Side-chain edits in a minibinder against a Burkholderiales DUF2147 protein

The surface covered by the binder was a stretch of β-strands and neighbouring loops on a DUF2147 domain-containing protein from Burkholderiales, with exposed aromatic side chains bordered by charged ones. The binder was a 64-residue, three-helix miniprotein. Every structure and binding outcome described here was computed rather than measured.

Target sequence: MKMSTVFAGMLIGASVGHAQAQDNGDDFVGYWKTAQGEGIVQLQRCPLYKNAPPTALCGVIVWDAEVKNPRRSTSLDCNRKVFEASKFDGGVWREGWAFDTRKRKFYSAKLRLKGGNLHVRAYVGSEINGETEIFTRVAEVPPGCADRKPESISVNGAGR

Starting binder sequence: SVEDLSEEEEYDLIQELMDGMTAEEREAFFEFAEEQERREGEGSVSLRTFLRYMLEFLRQRRRR

The target's strands presented the aromatic Trp97, Phe99 and Phe106 and the basic Arg104 and Lys105, while Arg80 and Lys81 lay in a loop. Each design was made from, and compared with, the best so far, called the incumbent. Edited residues always belong to the binder, and the residues they touched to the target.

(1) Tyr11Lys+Glu37Tyr changed both of the first two helices. Tyr11 had rested against Arg80, Phe99 and Phe106 and hydrogen-bonded to the Lys81 backbone, while Glu37 formed a salt bridge with Lys105. The pair was predicted to weaken binding greatly, and no reliable placement on the target emerged. A positive charge beside Arg80 and the loss of the salt bridge could each have contributed.

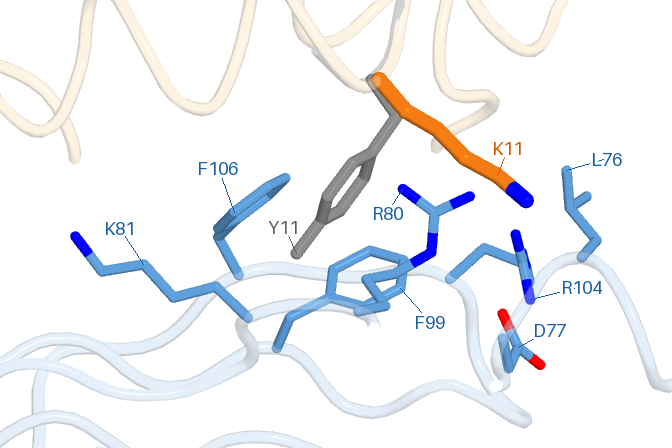
Tyr11Lys overlaid on the earlier design's pose, with the old side chain gray, the new one orange, and target residues including Arg80, Phe99 and Phe106 blue. Here and below, any dashes link polar atoms that lie close in one sampled model; the text counts only contacts that most of the models share.

(2) Glu8Trp+Met18Tyr replaced a glutamate lying against Leu76 and a methionine lying across Trp97 and Phe106. Binding was predicted to weaken, and the binder's position became uncertain. Either ring may have been too bulky for a space previously filled by a flexible chain.

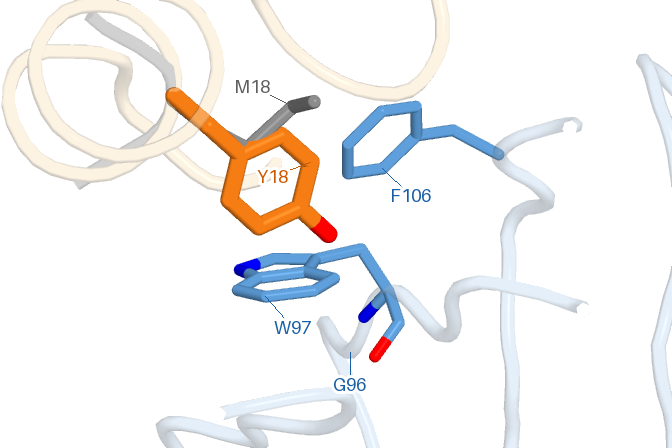
Met18Tyr overlaid on the earlier design's pose, with target Gly96, Trp97 and Phe106.

(3) Glu7Ala removed the helix 1 carboxylate that paired with Arg104. This edit was predicted to weaken binding. Ala7 made no lasting contact and the binder shifted, its Arg26 leaving Trp97 and forming a salt bridge with Glu84. The original charge pair probably helped hold helix 1 in place.

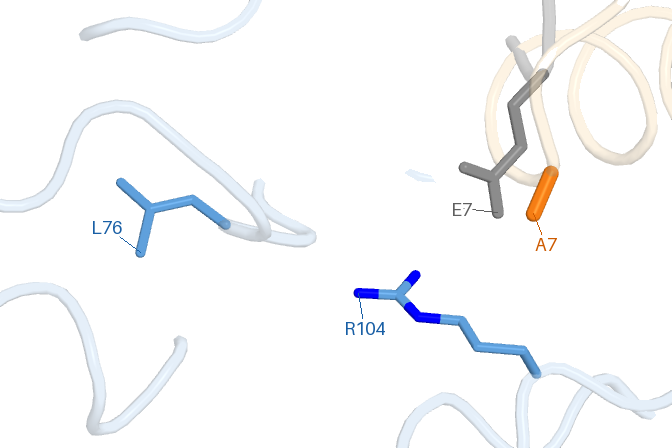
Glu7Ala with target Leu76 and Arg104.

(4) Glu7Thr+Glu27Lys altered the same partner of Arg104, along with a helix 2 glutamate that only grazed Ser108 and Tyr123. The prediction was for weaker binding, with no dependable model of the complex. Threonine cannot form a salt bridge, which may have been explanation enough, so the effect of Lys27 remained unknown.

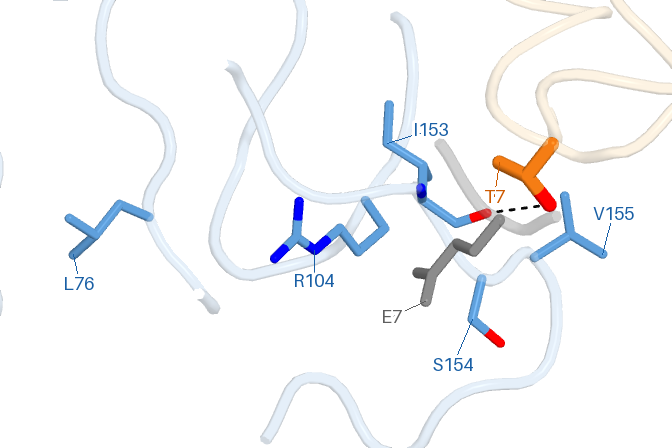
Glu7Thr with target Leu76, Arg104 and Ile153.

(5) Tyr11Trp+Phe30Met exchanged the ring that met Arg80, Phe99 and Phe106, and the helix 2 ring that lay on Trp97, Phe106, Tyr107 and Ser108. Together they were predicted to weaken binding. Trp11 touched Arg80, Val82 and Phe99 but lost Phe106 and the backbone hydrogen bond. Met30 touched Phe106, Tyr107 and Val124 but no longer Trp97 or Ser108. Poorer coverage of the aromatic patch was a plausible cause.

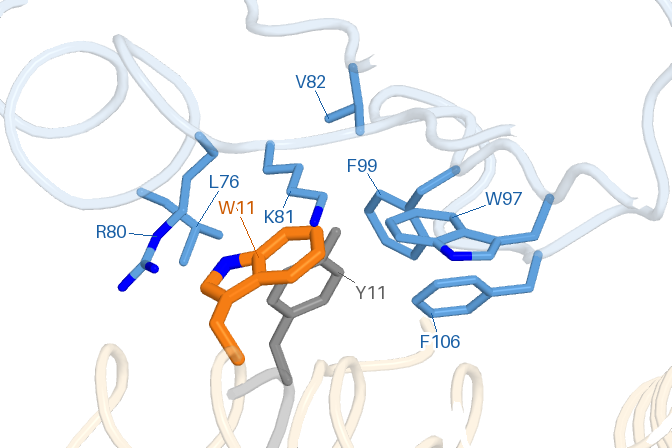
Tyr11Trp with target Arg80, Val82, Phe99 and Phe106.

(6) Glu7Val+Glu37Leu put aliphatic side chains in place of the glutamates bridging to Arg104 and Lys105. A large weakening of binding was predicted, and the binder found no well-defined position. Nonpolar groups presumably could not make up for the lost attraction to these basic residues.

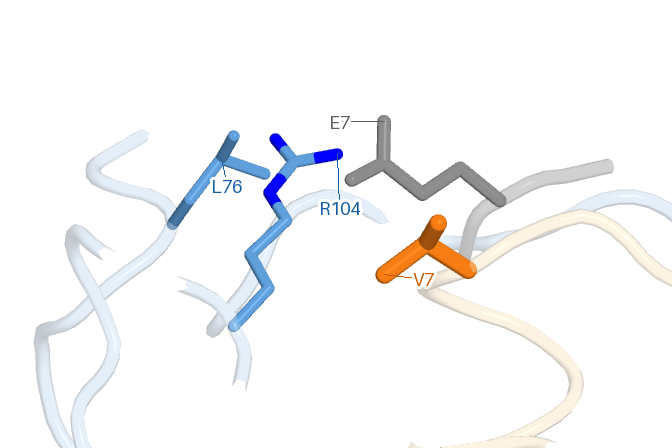
Glu7Val with target Leu76 and Arg104.

(7) Tyr11Phe+Phe30Val removed the hydroxyl from the tyrosine that hydrogen-bonded to the Lys81 backbone, and shortened the residue spanning Trp97 and Phe106 through Ser108. The design was predicted to weaken binding sharply and gave no trustworthy arrangement. Valine is much smaller than phenylalanine and less suited to a helix, so it may have left a gap over the strands, though the edits were not tested separately.

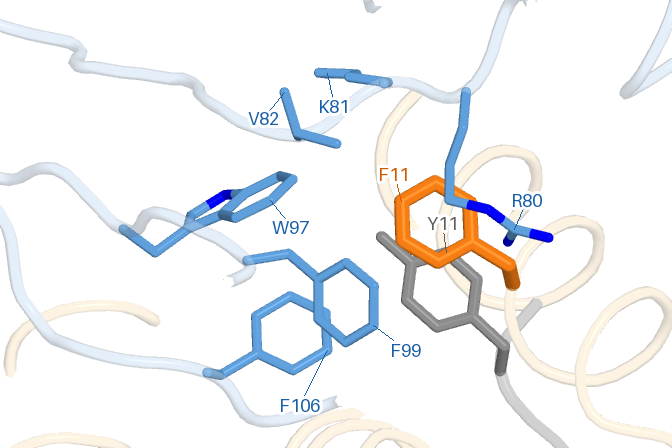
Tyr11Phe with target Arg80, Lys81, Phe99 and Phe106.

(8) Arg26Gln+Phe30Tyr changed residues a turn apart in helix 2. Both had touched Trp97, and Arg26 also hydrogen-bonded to the Glu95 backbone. Predicted binding weakened greatly, leaving the binder's placement unresolved. Glutamine may have lacked the reach of arginine, or the added hydroxyl may have fitted poorly against the strands.

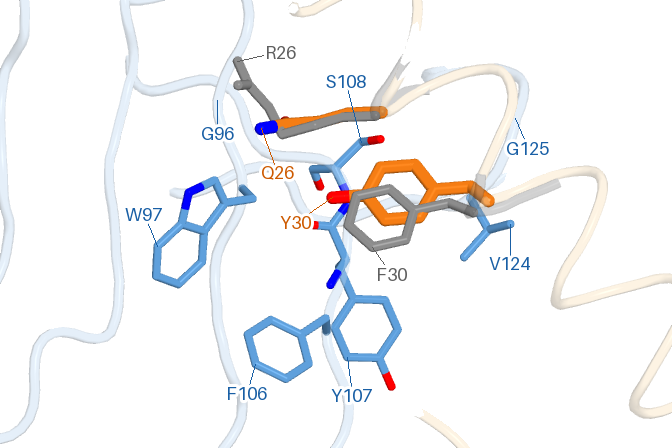
Arg26Gln+Phe30Tyr overlaid on the earlier design's pose, with target Trp97, Phe106, Tyr107 and Ser108.

(9) Tyr11Asp+Arg26His replaced the ring against Arg80, Phe99 and Phe106, and the arginine against Glu95 and Trp97. These edits were predicted to weaken binding severely, and no convincing complex was obtained. Aspartate might complement Arg80 in charge, but it would offer the phenylalanines little nonpolar surface, and histidine may have fallen short of Glu95.

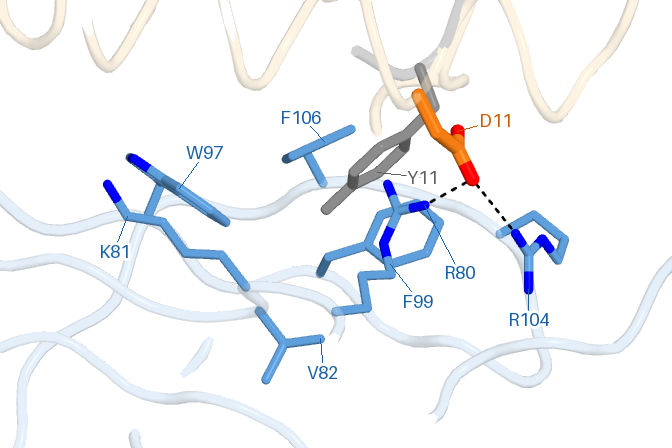
Tyr11Asp with target Arg80, Lys81, Phe99 and Phe106.

(10) Tyr11Ser+Leu47Val shrank the same tyrosine and a helix 3 leucine that lightly brushed Phe99, Arg104 and Phe106. Binding was predicted to weaken, again without a secure placement. Serine kept a hydroxyl but no ring, and both edits probably withdrew nonpolar surface from the same patch.

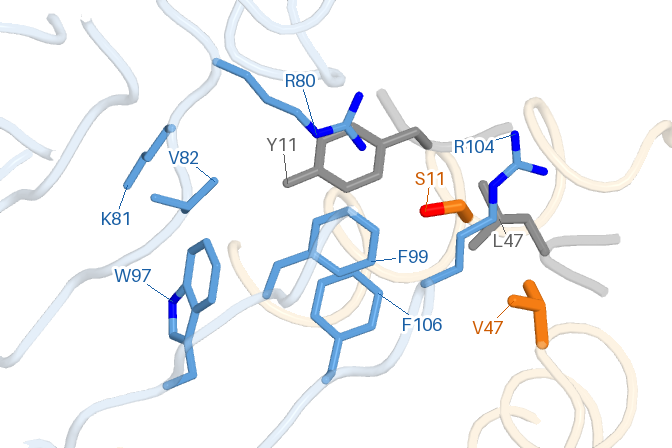
Tyr11Ser+Leu47Val with target Arg80, Phe99, Arg104 and Phe106.

(11) Glu8Ser+Tyr11Phe changed the glutamate against Leu76 and the tyrosine that met Arg80, Lys81, Phe99 and Phe106. The pair was predicted to strengthen binding greatly and became the incumbent. Ser8 hydrogen-bonded to Arg80 and the Glu151 backbone. Phe11 kept the ring's packing without the bond to Lys81, and the binder's Leu47 now pressed on Phe106. A small polar residue may have let helix 1 sit more closely, although neither edit was isolated. Phe11 was evidently tolerated here, which cast suspicion on Val30 in design 7.

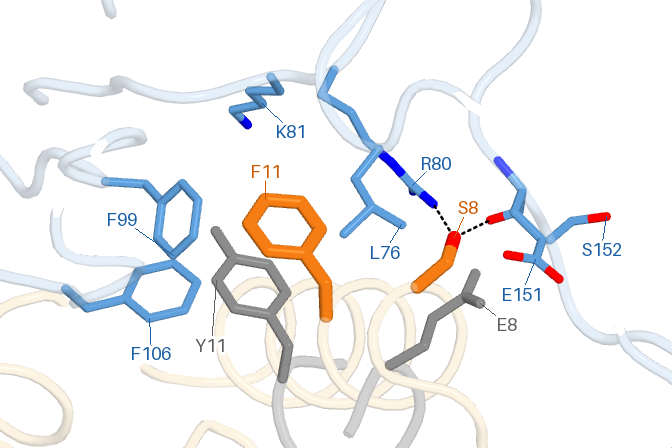
Glu8Ser+Tyr11Phe with target Arg80, Phe99, Phe106 and Glu151.

(12) Asp4Val altered a loop residue near the binder's N-terminus that had no stable contact with the target. It was predicted to strengthen binding and was carried forward, joining Ser8 and Phe11. Val4 made no stable contact either, so the contacts did not explain the gain.

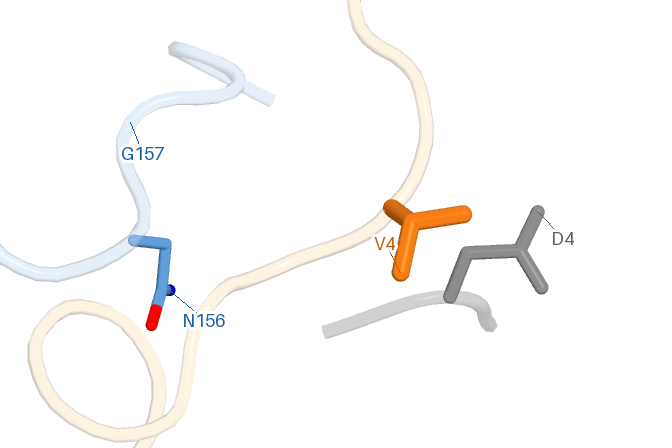
Asp4Val with target Asn156 and Gly157.

(13) Glu7Lys reversed the charge of the residue paired with Arg104. The reversal was predicted to weaken binding greatly. Lys7 found no steady partner and the binder moved, with helix 2 losing the contacts of Arg26 with Trp97, Glu27 with Ser108, and Glu31 with Gly125. Repulsion from Arg104 probably added to the loss of the salt bridge.

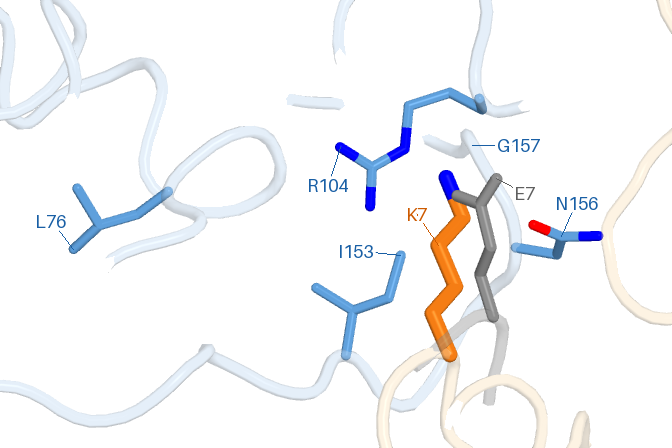
Glu7Lys with target Leu76, Arg104 and Ile153.

(14) Ala23Gly+Phe50Tyr changed a helix 2 alanine touching Glu95 and a helix 3 phenylalanine touching Phe106. A large weakening of binding was predicted. Tyr50 stayed on Phe106 and added a hydrogen bond to its backbone, but Gly23 lost contact, and the hydrogen bonds from Arg26 to Glu95 and from Glu27 to Ser108 disappeared. Glycine may have loosened helix 2, or the new hydroxyl may have displaced it.

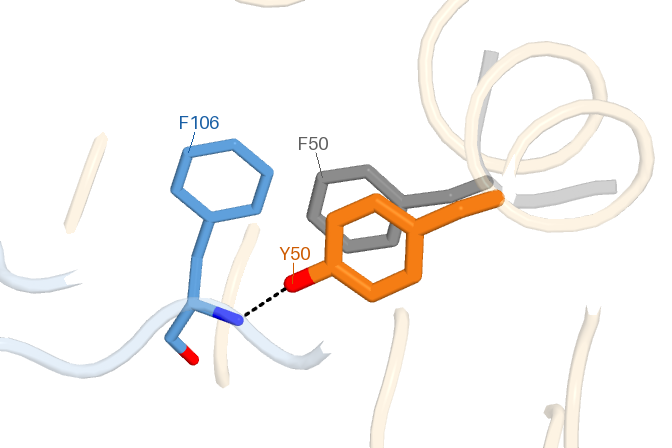
Phe50Tyr with target Phe106.

(15) Gln15Val+Arg62Ala replaced a helix 1 glutamine lying on Trp97 and a helix 3 arginine with no persistent target contact. Binding was predicted to strengthen, and this design became the incumbent. Val15 touched Phe106 as well as Trp97, while Ala62 stayed clear of the target. The hydrogen bond from Ser8 to Arg80, which had lapsed, returned, and Leu47 lost contact with Phe99. A nonpolar side chain plausibly suited the aromatic patch better than an amide, though Ala62 may also have contributed.

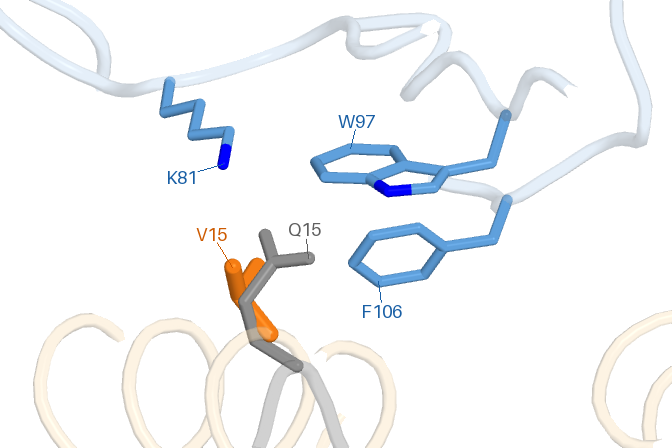
Gln15Val with target Lys81, Trp97 and Phe106.

(16) Met18Asp+Glu27Asn changed the methionine across Trp97 and Phe106 and the glutamate hydrogen-bonded to Ser108. The combination was predicted to weaken binding greatly. Asp18 formed a salt bridge with Lys81 and touched and hydrogen-bonded to Trp97, but it left Phe106 and lay near the like-charged Glu84. Asn27 moved to Glu95. As the binder shifted, Arg26 paired with Glu84, while Glu7 lost a salt bridge to Arg80, Val15 left Phe106, and Ala23 left Glu95. The new polar contacts apparently could not repay the disrupted packing.

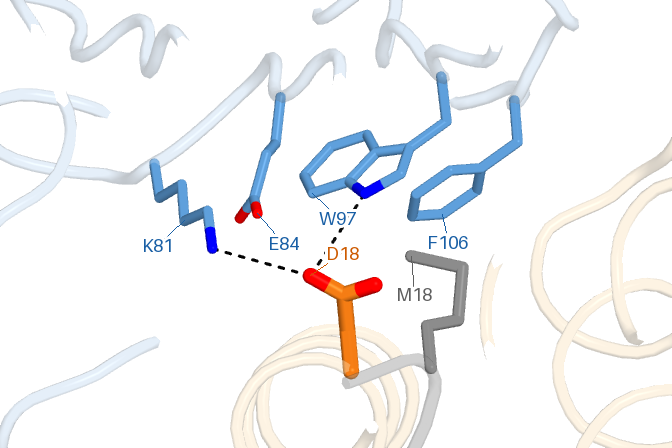
Met18Asp with target Lys81, Glu84, Trp97 and Phe106.

The best overall was design 15, which carried Asp4Val+Glu8Ser+Tyr11Phe+Gln15Val+Arg62Ala. It was predicted to bind far more strongly than the starting design, with a confidently modelled interface.

Final binder sequence: SVEVLSESEEFDLIVELMDGMTAEEREAFFEFAEEQERREGEGSVSLRTFLRYMLEFLRQRARR

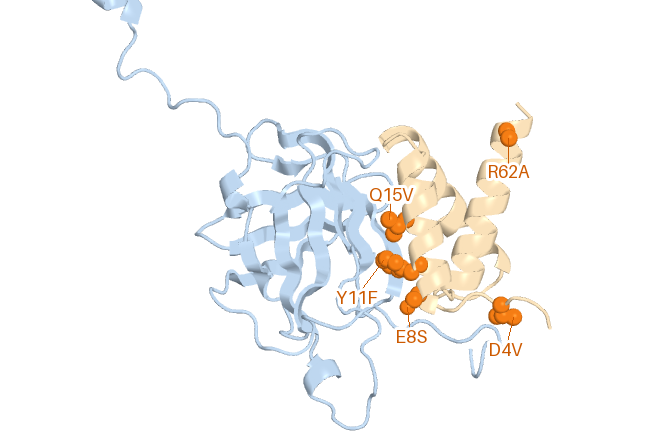
The whole final complex, with the target pale blue, the binder pale orange, and side chains that differ from the start as orange spheres.

The predictions favored a binder that covered the target's Trp97, Phe99 and Phe106 with well-fitted nonpolar side chains. These were phenylalanine at binder positions 11, 30 and 50, valine at 15, methionine at 18, and the unedited Ile14. Around that core they favored an acid at position 7, facing Arg104 and Arg80, and a small hydrogen-bonding residue at 8, reaching Arg80 and the Glu151 backbone. Along helix 2, the best design kept Ala23 and Arg26 against Glu95, Glu27 bonded to Ser108, and Glu34 and Glu37 paired with Lys105. Valine at 4 was favored for reasons the contacts did not reveal.

The clearest thing to avoid was neutralizing or reversing the charge at position 7, since both were tested alone. The other cautions came from paired edits and were less certain: larger rings at 8, 11 or 18, charged or small polar residues at 11, an acid at 18, glycine at 23, and replacement of Arg26, Phe30 or Glu37. New hydrogen bonds and salt bridges did not ensure stronger predicted binding when established contacts were lost alongside them.